# Designing a nanobody against a BON domain-containing protein

Our target is a BON domain-containing protein from Streptomycetaceae.

Target sequence: MADETGRLAGIVSRSDLLKPFLRRDSAIRDEIAHDVLVGTMRLAPDAISVSVAEGVVNLTGHVDERADIPVIVRLCRWVDGVVALHESINYTYDNLALDVEQPR

Starting nanobody, numbered sequentially rather than by an antibody scheme: QVQLQESGGGLVQPGGSLRLSCAASGFTGFPAIMGWFRQAPGKEREFVAASYLLDGSTNYADSVKGRFTISTDNAKNTVYLQMNSLNSGDTAVYYCAAKGLTYDSGRGRRYTDYWGQGTQVTVSS

The predicted pose of the binder on its target:
């Protein structure tokens, strides 16, 4: 019996749960909330609410700058397991325009 | 380190076509807007076209509507400008521009407009 090997790794229980190509919705939500929204975008933890169901991401909340919205959406679509994304994010300042400054 | 690299400029006869490309690299995030401006000798820089990367919506200067088309390859952070029915008034240095996120240890994050070095388009017979 491979009891020591199974007991050593907890591998039996981990093997029972592991599907190499499947991601749980909670893992997707946590990556978006932690790595994307807080880590990369440096938003407050409560700025955007994230829900995930069967790989479908829903984002709701508020950002200060409108330009955050397309960046958030694009970064979230790159997260493994995301199959669709919907957003209802409001903004305070509309900075979604290019400034007419002279080239350097 | 953020860089914008234009390509596709050159000499073309009136009525001809050119396609400009601009590849964005070095972003820690993705650009929210990419677009094109141009500056002819002795004139002020003017807006040409912009593409909003979220929904692909576009905006054009009146002088180029119907002749120029902006498009994007979102997977490559690349924007294109297809220029058709060119005339001498289109002779200029064309600059790629993008609005993207930057991080400053003293200020945190902010959006900055980035500019390419420019590519010359010359329309002459």
């Amino acid at each position: 019996m491979a009891d020591e090997t199974g007991r050593l790794a907890g591998i039996v229980s981990r093997s029972d749960l592991l599907k190499p190509f499947l991601r749980r919705d909670s893992a997707i939500r946590d990556e978006i909330a932690h790595d994307v929204l807080v880590g990369t975008m440096r938003l407050a933890p409560d700025a955007i609410s994230v829900s995930v169901a069967e790989g479908v991401v829903n984002l709701t909340g508020h950002v200060d700058e409108r330009a955050d919205i397309p960046v958030i959406v694009r970064l979230c679509r790159w997260v493994d397991g995301v199959v669709a994304l919907h957003e209802s994010i409001n903004y305070t300042y509309d900075n979604l325009a290019l400034d007419v400054e002279q080239p350097r | 380190q953020v860089q914008l690299q234009e390509s596709g400029g050159g000499l073309v006869q009136p009525g001809g076509s050119l396609r400009l490309s601009c590849a964005a690299s070095g972003f820690t995030g993705f650009p929210a807007i990419m677009g094109w401006f141009r500056q002819a000798p002795g004139k002020e820089r003017e807006f040409v076209a912009a593409s909003y990367l979220l929904d692909g919506s576009t905006n054009y200067a009146d002088s180029v509507k119907g002749r120029f088309t902006i498009s994007t390859d979102n997977a490559k952070n690349t924007v294109y400008l297809q220029m058709n029915s060119l005339n001498s008034g289109d002779t200029a240095v064309y600059y790629c521009a993008a609005k993207g996120l930057t991080y400053d240890s003293g200020r945190g994050r902010r959006y900055t407009d980035y500019w390419g070095q420019g590519t010359q388009v010359t329309v002459s017979s």

Every structure and outcome here is computed, with no binding measurement behind it.

## Step 1: A97S/A98D

We begin at the base of the binder's CDR3 with A97S/A98D, and predicted affinity falls steeply. Binder A97 rests against target L98, which binder A98 only grazes. The variant cannot be placed reliably, so we can only infer that polar or charged groups suit this greasy spot poorly. The starting sequence remains our working design.

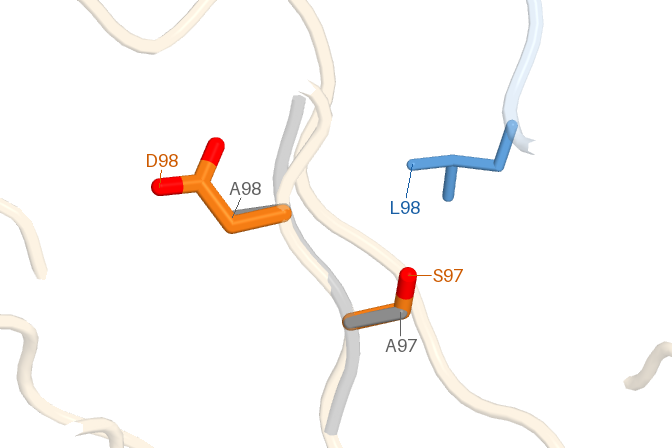
A97S/A98D is laid onto the earlier pose, with old side chains in gray, new ones in orange and target L98 in blue. Each close-up shows one of several predicted models, with close polar atoms joined by dashes; only those that persist from model to model count as bonds in the text.

## Step 2: I33V/D113Y

The pair I33V/D113Y is predicted to be damaging. In CDR1, I33 covers target L96, A97 and L98, while D113 in CDR3 lies against target L98 and D99 and hydrogen-bonds to the latter's backbone. With no dependable pose for the variant, we cannot say which interaction suffers.

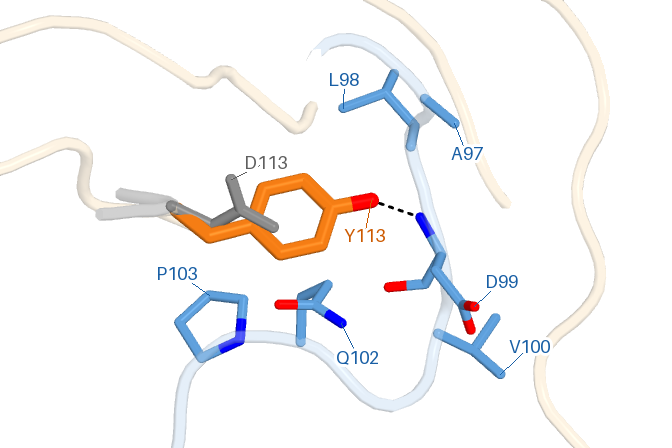
D113Y is shown beside target A97, L98, D99 and V100.

## Step 3: P31T

With P31T in CDR1, predicted affinity falls. The proline has no lasting contact with the target, and the variant's placement is uncertain, so contacts offer no explanation. Perhaps proline's rigid ring helps hold the loop in shape.

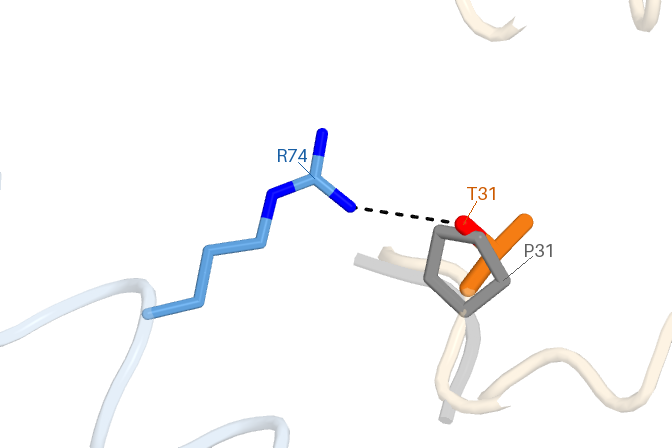
P31T appears with target R74.

## Step 4: Y103F

Now take Y103F in CDR3: predicted affinity rises sharply. Tyrosine hydrogen-bonds to the backbone of target T40 and leans on R42. Phenylalanine gives up that bond and lies against both M41 and R42. Elsewhere, binder R109 reaches target L43, while binder Y111 loses its bonds to the backbone of target A67 and D68.

A plain ring probably suits methionine and the hydrocarbon stem of arginine better. We carry Y103F forward.

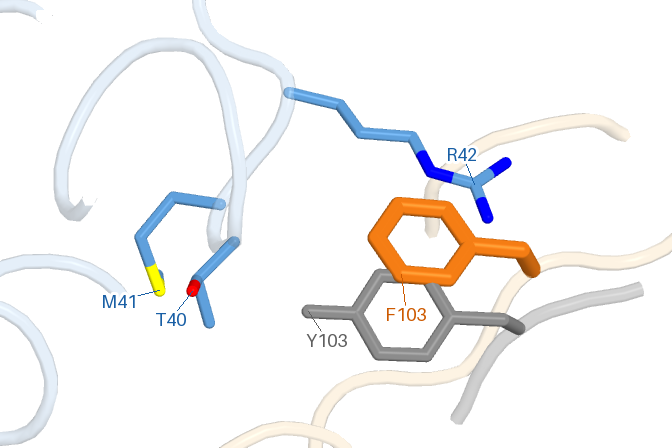
Y103F is drawn with target T40, M41 and R42.

## Step 5: A32S/R109D

A32S/R109D is predicted to be severely damaging. In CDR1, serine trades packing on target A67 for a hydrogen bond to its backbone. In CDR3, aspartate loses what R109 provides: a salt bridge to target D68, a bond to the M41 backbone and contact with L43.

Binder R110 takes over the polar interactions, apparently without making up the loss. An acid near target D68 is a plausible problem, though the replacements are not separated.

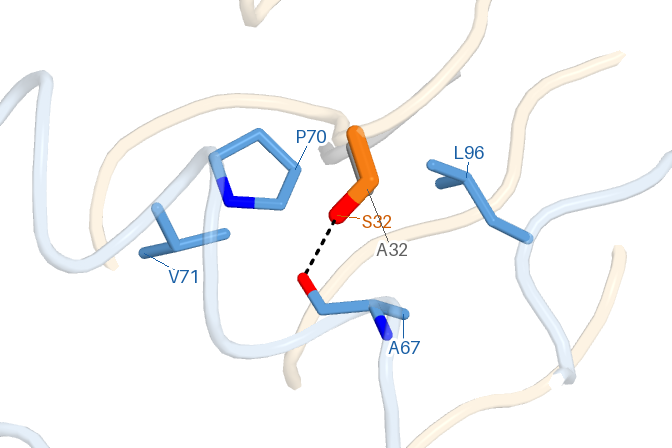
A32S sits among target A67, P70, V71 and L96.

## Step 6: L53F/L54F

When L53F/L54F enlarges neighboring CDR2 side chains, predicted affinity falls a long way. Binder L53 fits against target P70 and V71, whereas F53 merely brushes P70. F54 keeps target P70 and V73 and adds I69 and E87. Despite that wider reach, rigid rings may fit this helix less well than leucines.

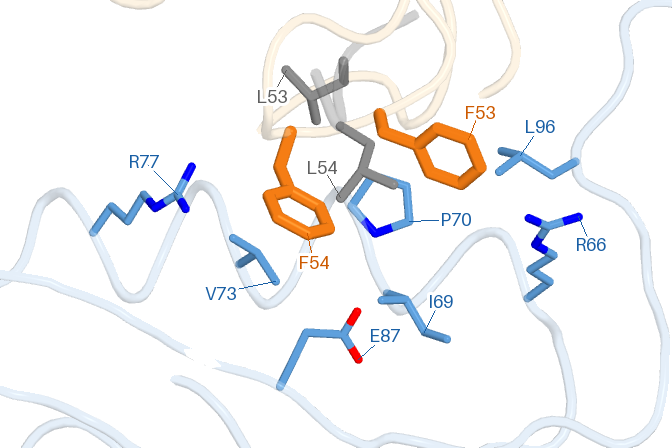
L53F/L54F is shown with target I69, P70, V73 and E87.

## Step 7: Y111F

Y111F, in CDR3, is predicted to be tolerated, with essentially no change. The ring still lies across target E65, A67, D68 and V71, but the hydroxyl's bond to D68 disappears. That suggests the bond adds little overall. The working design keeps tyrosine.

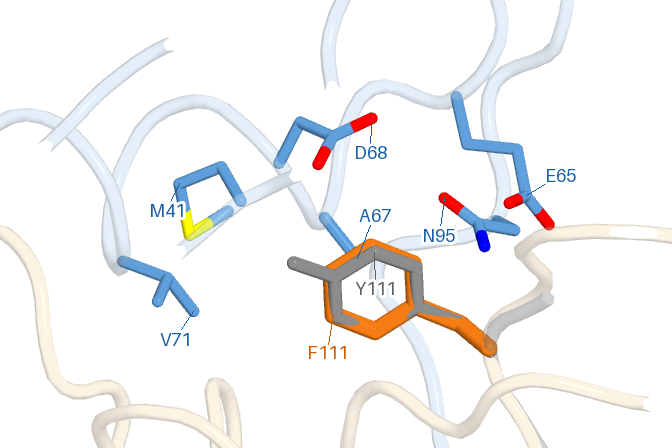
Y111F appears alongside target E65, A67, D68 and V71.

## Step 8: F103I/D113R

Staying in CDR3, F103I/D113R makes predicted affinity fall. Isoleucine keeps target R42 but loses M41. Arginine moves the backbone hydrogen bond from target D99 to L98 and packs there, while other contacts rearrange. Losing M41 would fit the lesson of step 4, but either replacement could be responsible.

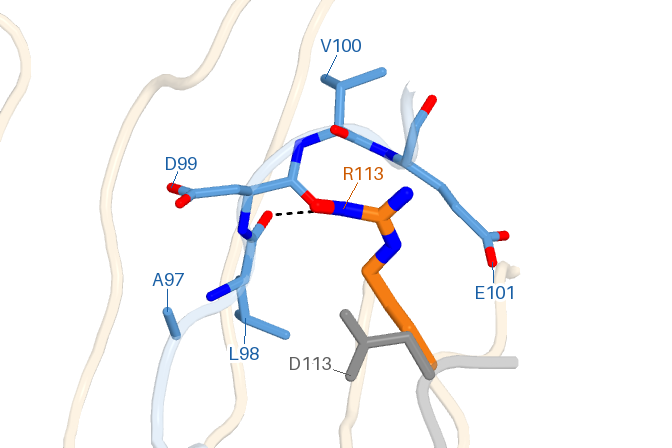
D113R is drawn near target A97 through E101.

## Step 9: G35R

G35R, at the end of CDR1, is predicted to be highly damaging. Glycine only skims target L98, and arginine makes just glancing contact with target A97 and V100. The pose shifts, pulling binder I33 off target A97 and framework F37 off target L98. There seems to be no room here for a long, charged side chain.

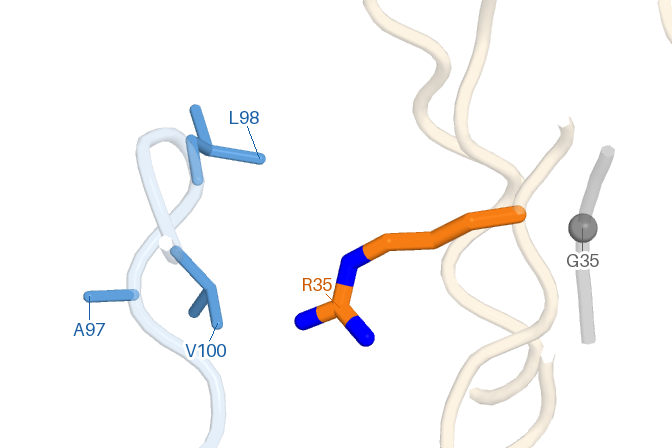
G35R is shown with target A97, L98 and V100.

## Step 10: A32L/F103Y

Predicted affinity falls heavily with A32L/F103Y. The larger CDR1 side chain meets target V71 instead of A67, and the restored CDR3 tyrosine holds neither M41 nor R42. Binder F30 also loses target L75 and W78. Undoing step 4 probably contributes, so we cannot judge the leucine alone.

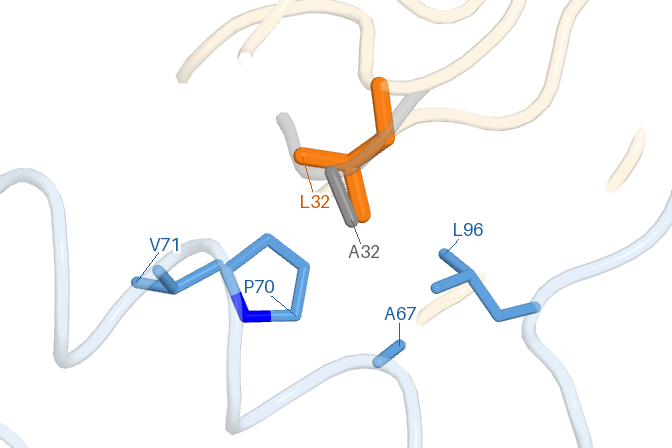
A32L appears among target A67, P70, V71 and L96.

## Step 11: Y52Q/Y111W

Next comes Y52Q/Y111W, which is predicted to be advantageous. In CDR2, glutamine settles against target L96, which tyrosine hardly reaches. In CDR3, tryptophan covers target E65, A67, D68 and V71 and still hydrogen-bonds to D68, although the bond from its own backbone to E65 is gone.

The broader ring, the closer fit at L96, or both may explain the gain. Both replacements join the working design.

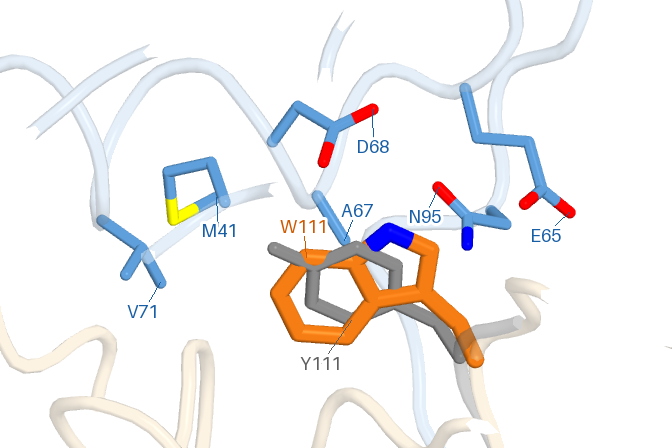
Y111W is drawn with target E65, A67, D68 and V71.

## Step 12: G29L

With G29L in CDR1, predicted affinity falls. Glycine has only faint contact with target L75, while leucine reaches T40 and V71, and binder R109 loses target L43. The new packing does not explain the decline; the loop may need glycine's backbone freedom.

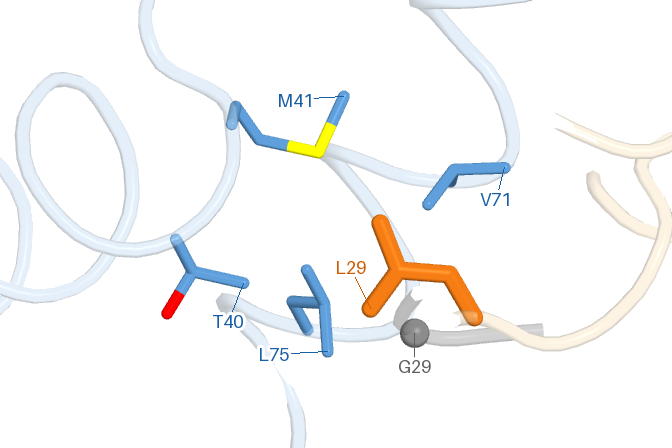
G29L is shown beside target T40, M41, V71 and L75.

## Step 13: F30Y/D113Y

The combination F30Y/D113Y is predicted to be damaging. In CDR1, Y30 retains target R74 and L75 but loses V71. In CDR3, Y113 removes a negative charge near target D99, yet forfeits the bond to its backbone and scarcely meets it. CDR2 contacts reshuffle, and binder A97 leaves target L98. These losses may outweigh any relief of repulsion.

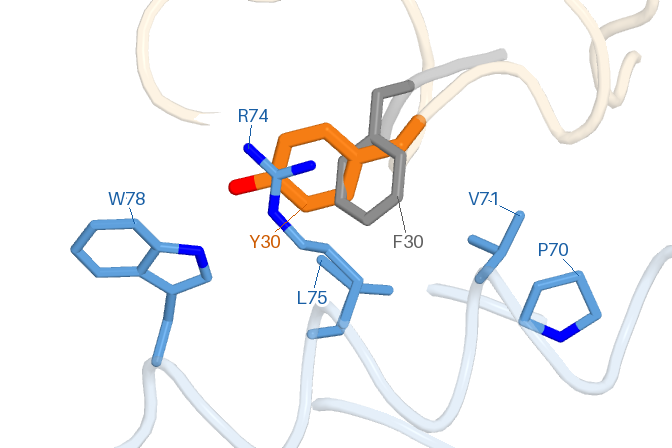
F30Y appears with target V71, R74, L75 and W78.

## Step 14: F30I

For F30I alone, predicted affinity falls. The CDR1 phenylalanine spans target V71, R74 and L75, whereas isoleucine reaches only R74. A broad aromatic face seems to cover this helix better than a shorter, branched side chain.

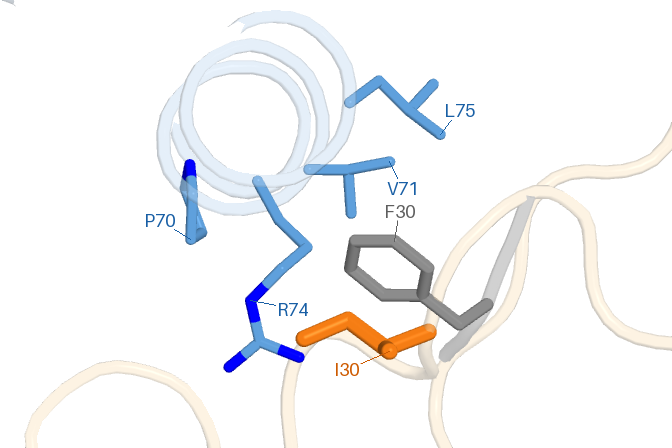
F30I is drawn against target P70, V71, R74 and L75.

## Step 15: I33V/W111Y

I33V/W111Y shrinks side chains in CDR1 and CDR3, and predicted affinity falls sharply. Valine keeps target L96 and L98 but loses A97; tyrosine keeps the bond to target D68 but loses V71. Binder K99 and W115 gain contacts with target L96 and V100, respectively. Thinner packing at either replaced position may be the cause.

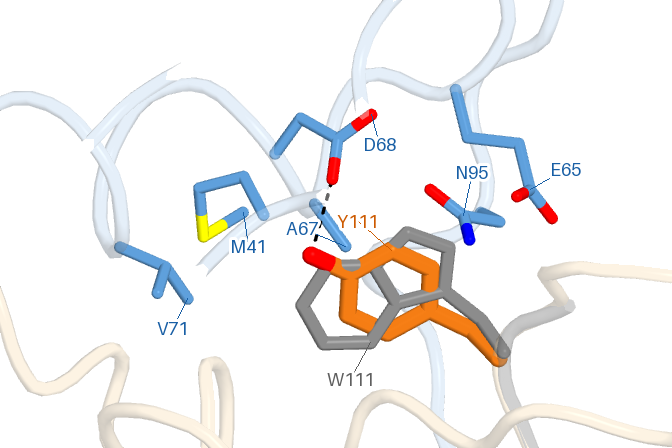
W111Y is shown near target E65, A67, D68 and V71.

## Step 16: F30Y/D113Q

With F30Y/D113Q, predicted affinity rises. Binder Y30 again holds target R74 and L75 without V71. Binder Q113 preserves the bond to the backbone of target D99, packs against L98 and D99, and removes the like-charge pairing. Framework R45 also gains target V100, and binder L53 gains P70.

This variant differs from step 13 only at position 113, so glutamine outperforms tyrosine there, probably by shedding the charge while keeping the bond. Whether F30Y itself helps remains unknown. We carry both forward.

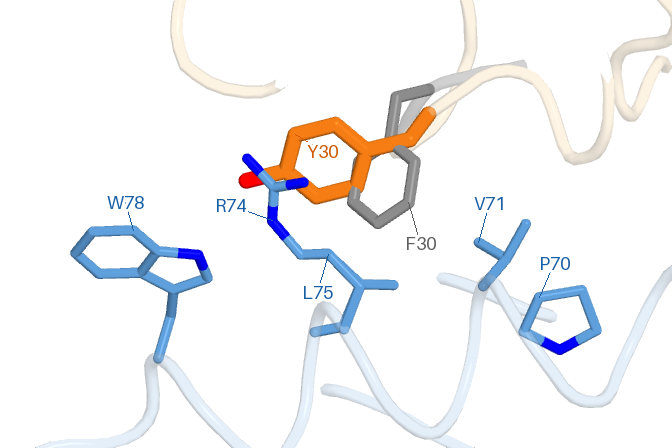
F30Y is pictured with target P70, V71, R74, L75 and W78.

## Step 17: L53I

L53I, in CDR2, leaves predicted affinity about level. Isoleucine stays against target P70 and R74 and lets go of V71, suggesting some latitude in shape at this size. The working design retains leucine.

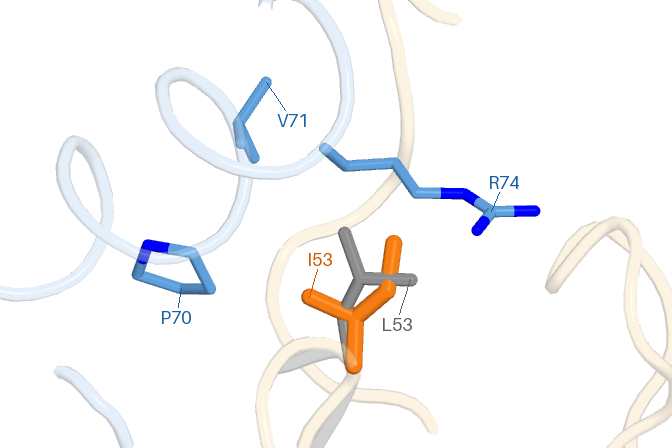
L53I appears beside target P70, V71 and R74.

## Step 18: L101I

The CDR3 replacement L101I is predicted to be tolerated, with no clear gain or loss. Leucine rests on target M41, while isoleucine only brushes M41 and D68. Close packing from this position may therefore matter little, and leucine stays.

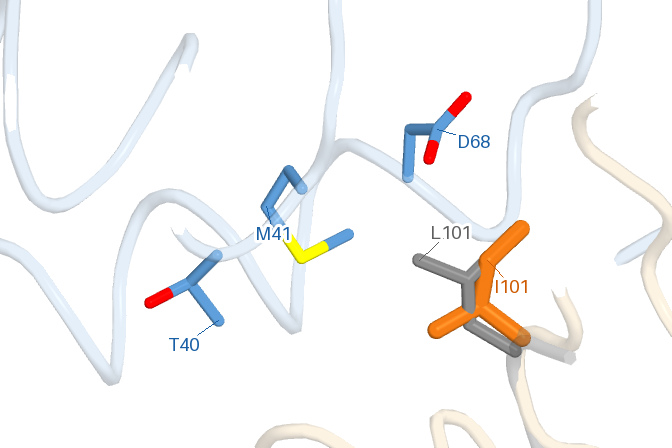
L101I is drawn with target T40, M41 and D68.

## What this target wants from a binder

The best design is the one from step 16, carrying F30Y/Y52Q/Y103F/Y111W/D113Q. Its predicted affinity is far above that of the start, and its interface is modelled with confidence.

Final sequence: QVQLQESGGGLVQPGGSLRLSCAASGFTGYPAIMGWFRQAPGKEREFVAASQLLDGSTNYADSVKGRFTISTDNAKNTVYLQMNSLNSGDTAVYYCAAKGLTFDSGRGRRWTQYWGQGTQVTVSS

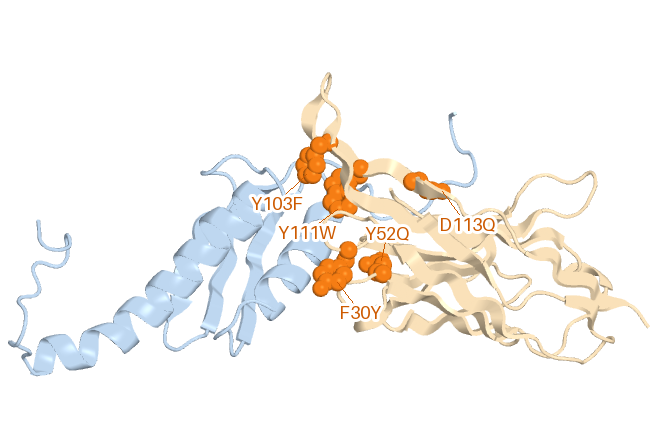
The final complex shows the target in pale blue, the binder in pale orange and the side chains changed from the start as orange spheres.

The predictions favor well-fitted, largely nonpolar cover for the target helix from A67 to L75: an aromatic ring at binder position 30, leucine-sized side chains at 53 and 54, and an aromatic at 111, with tryptophan favored when paired with Q52. At target M41 and R42, they favor binder F103, the clearest single improvement. Nearby, binder R109 supplies a positive partner for target D68.

Along the target loop from N95 to V100, binder I33, F37, Q52 and A97 provide packing, while K99 and Q113 hydrogen-bond to the backbone. A neutral, polar side chain appears to suit position 113.

On the binder, the predictions discourage bulk at G29 and G35, threonine at P31, paired phenylalanines at 53 and 54, and serine with aspartate at 97 and 98. An acid at 109 and a smaller side chain at 33 also look risky, though each appears only alongside another replacement.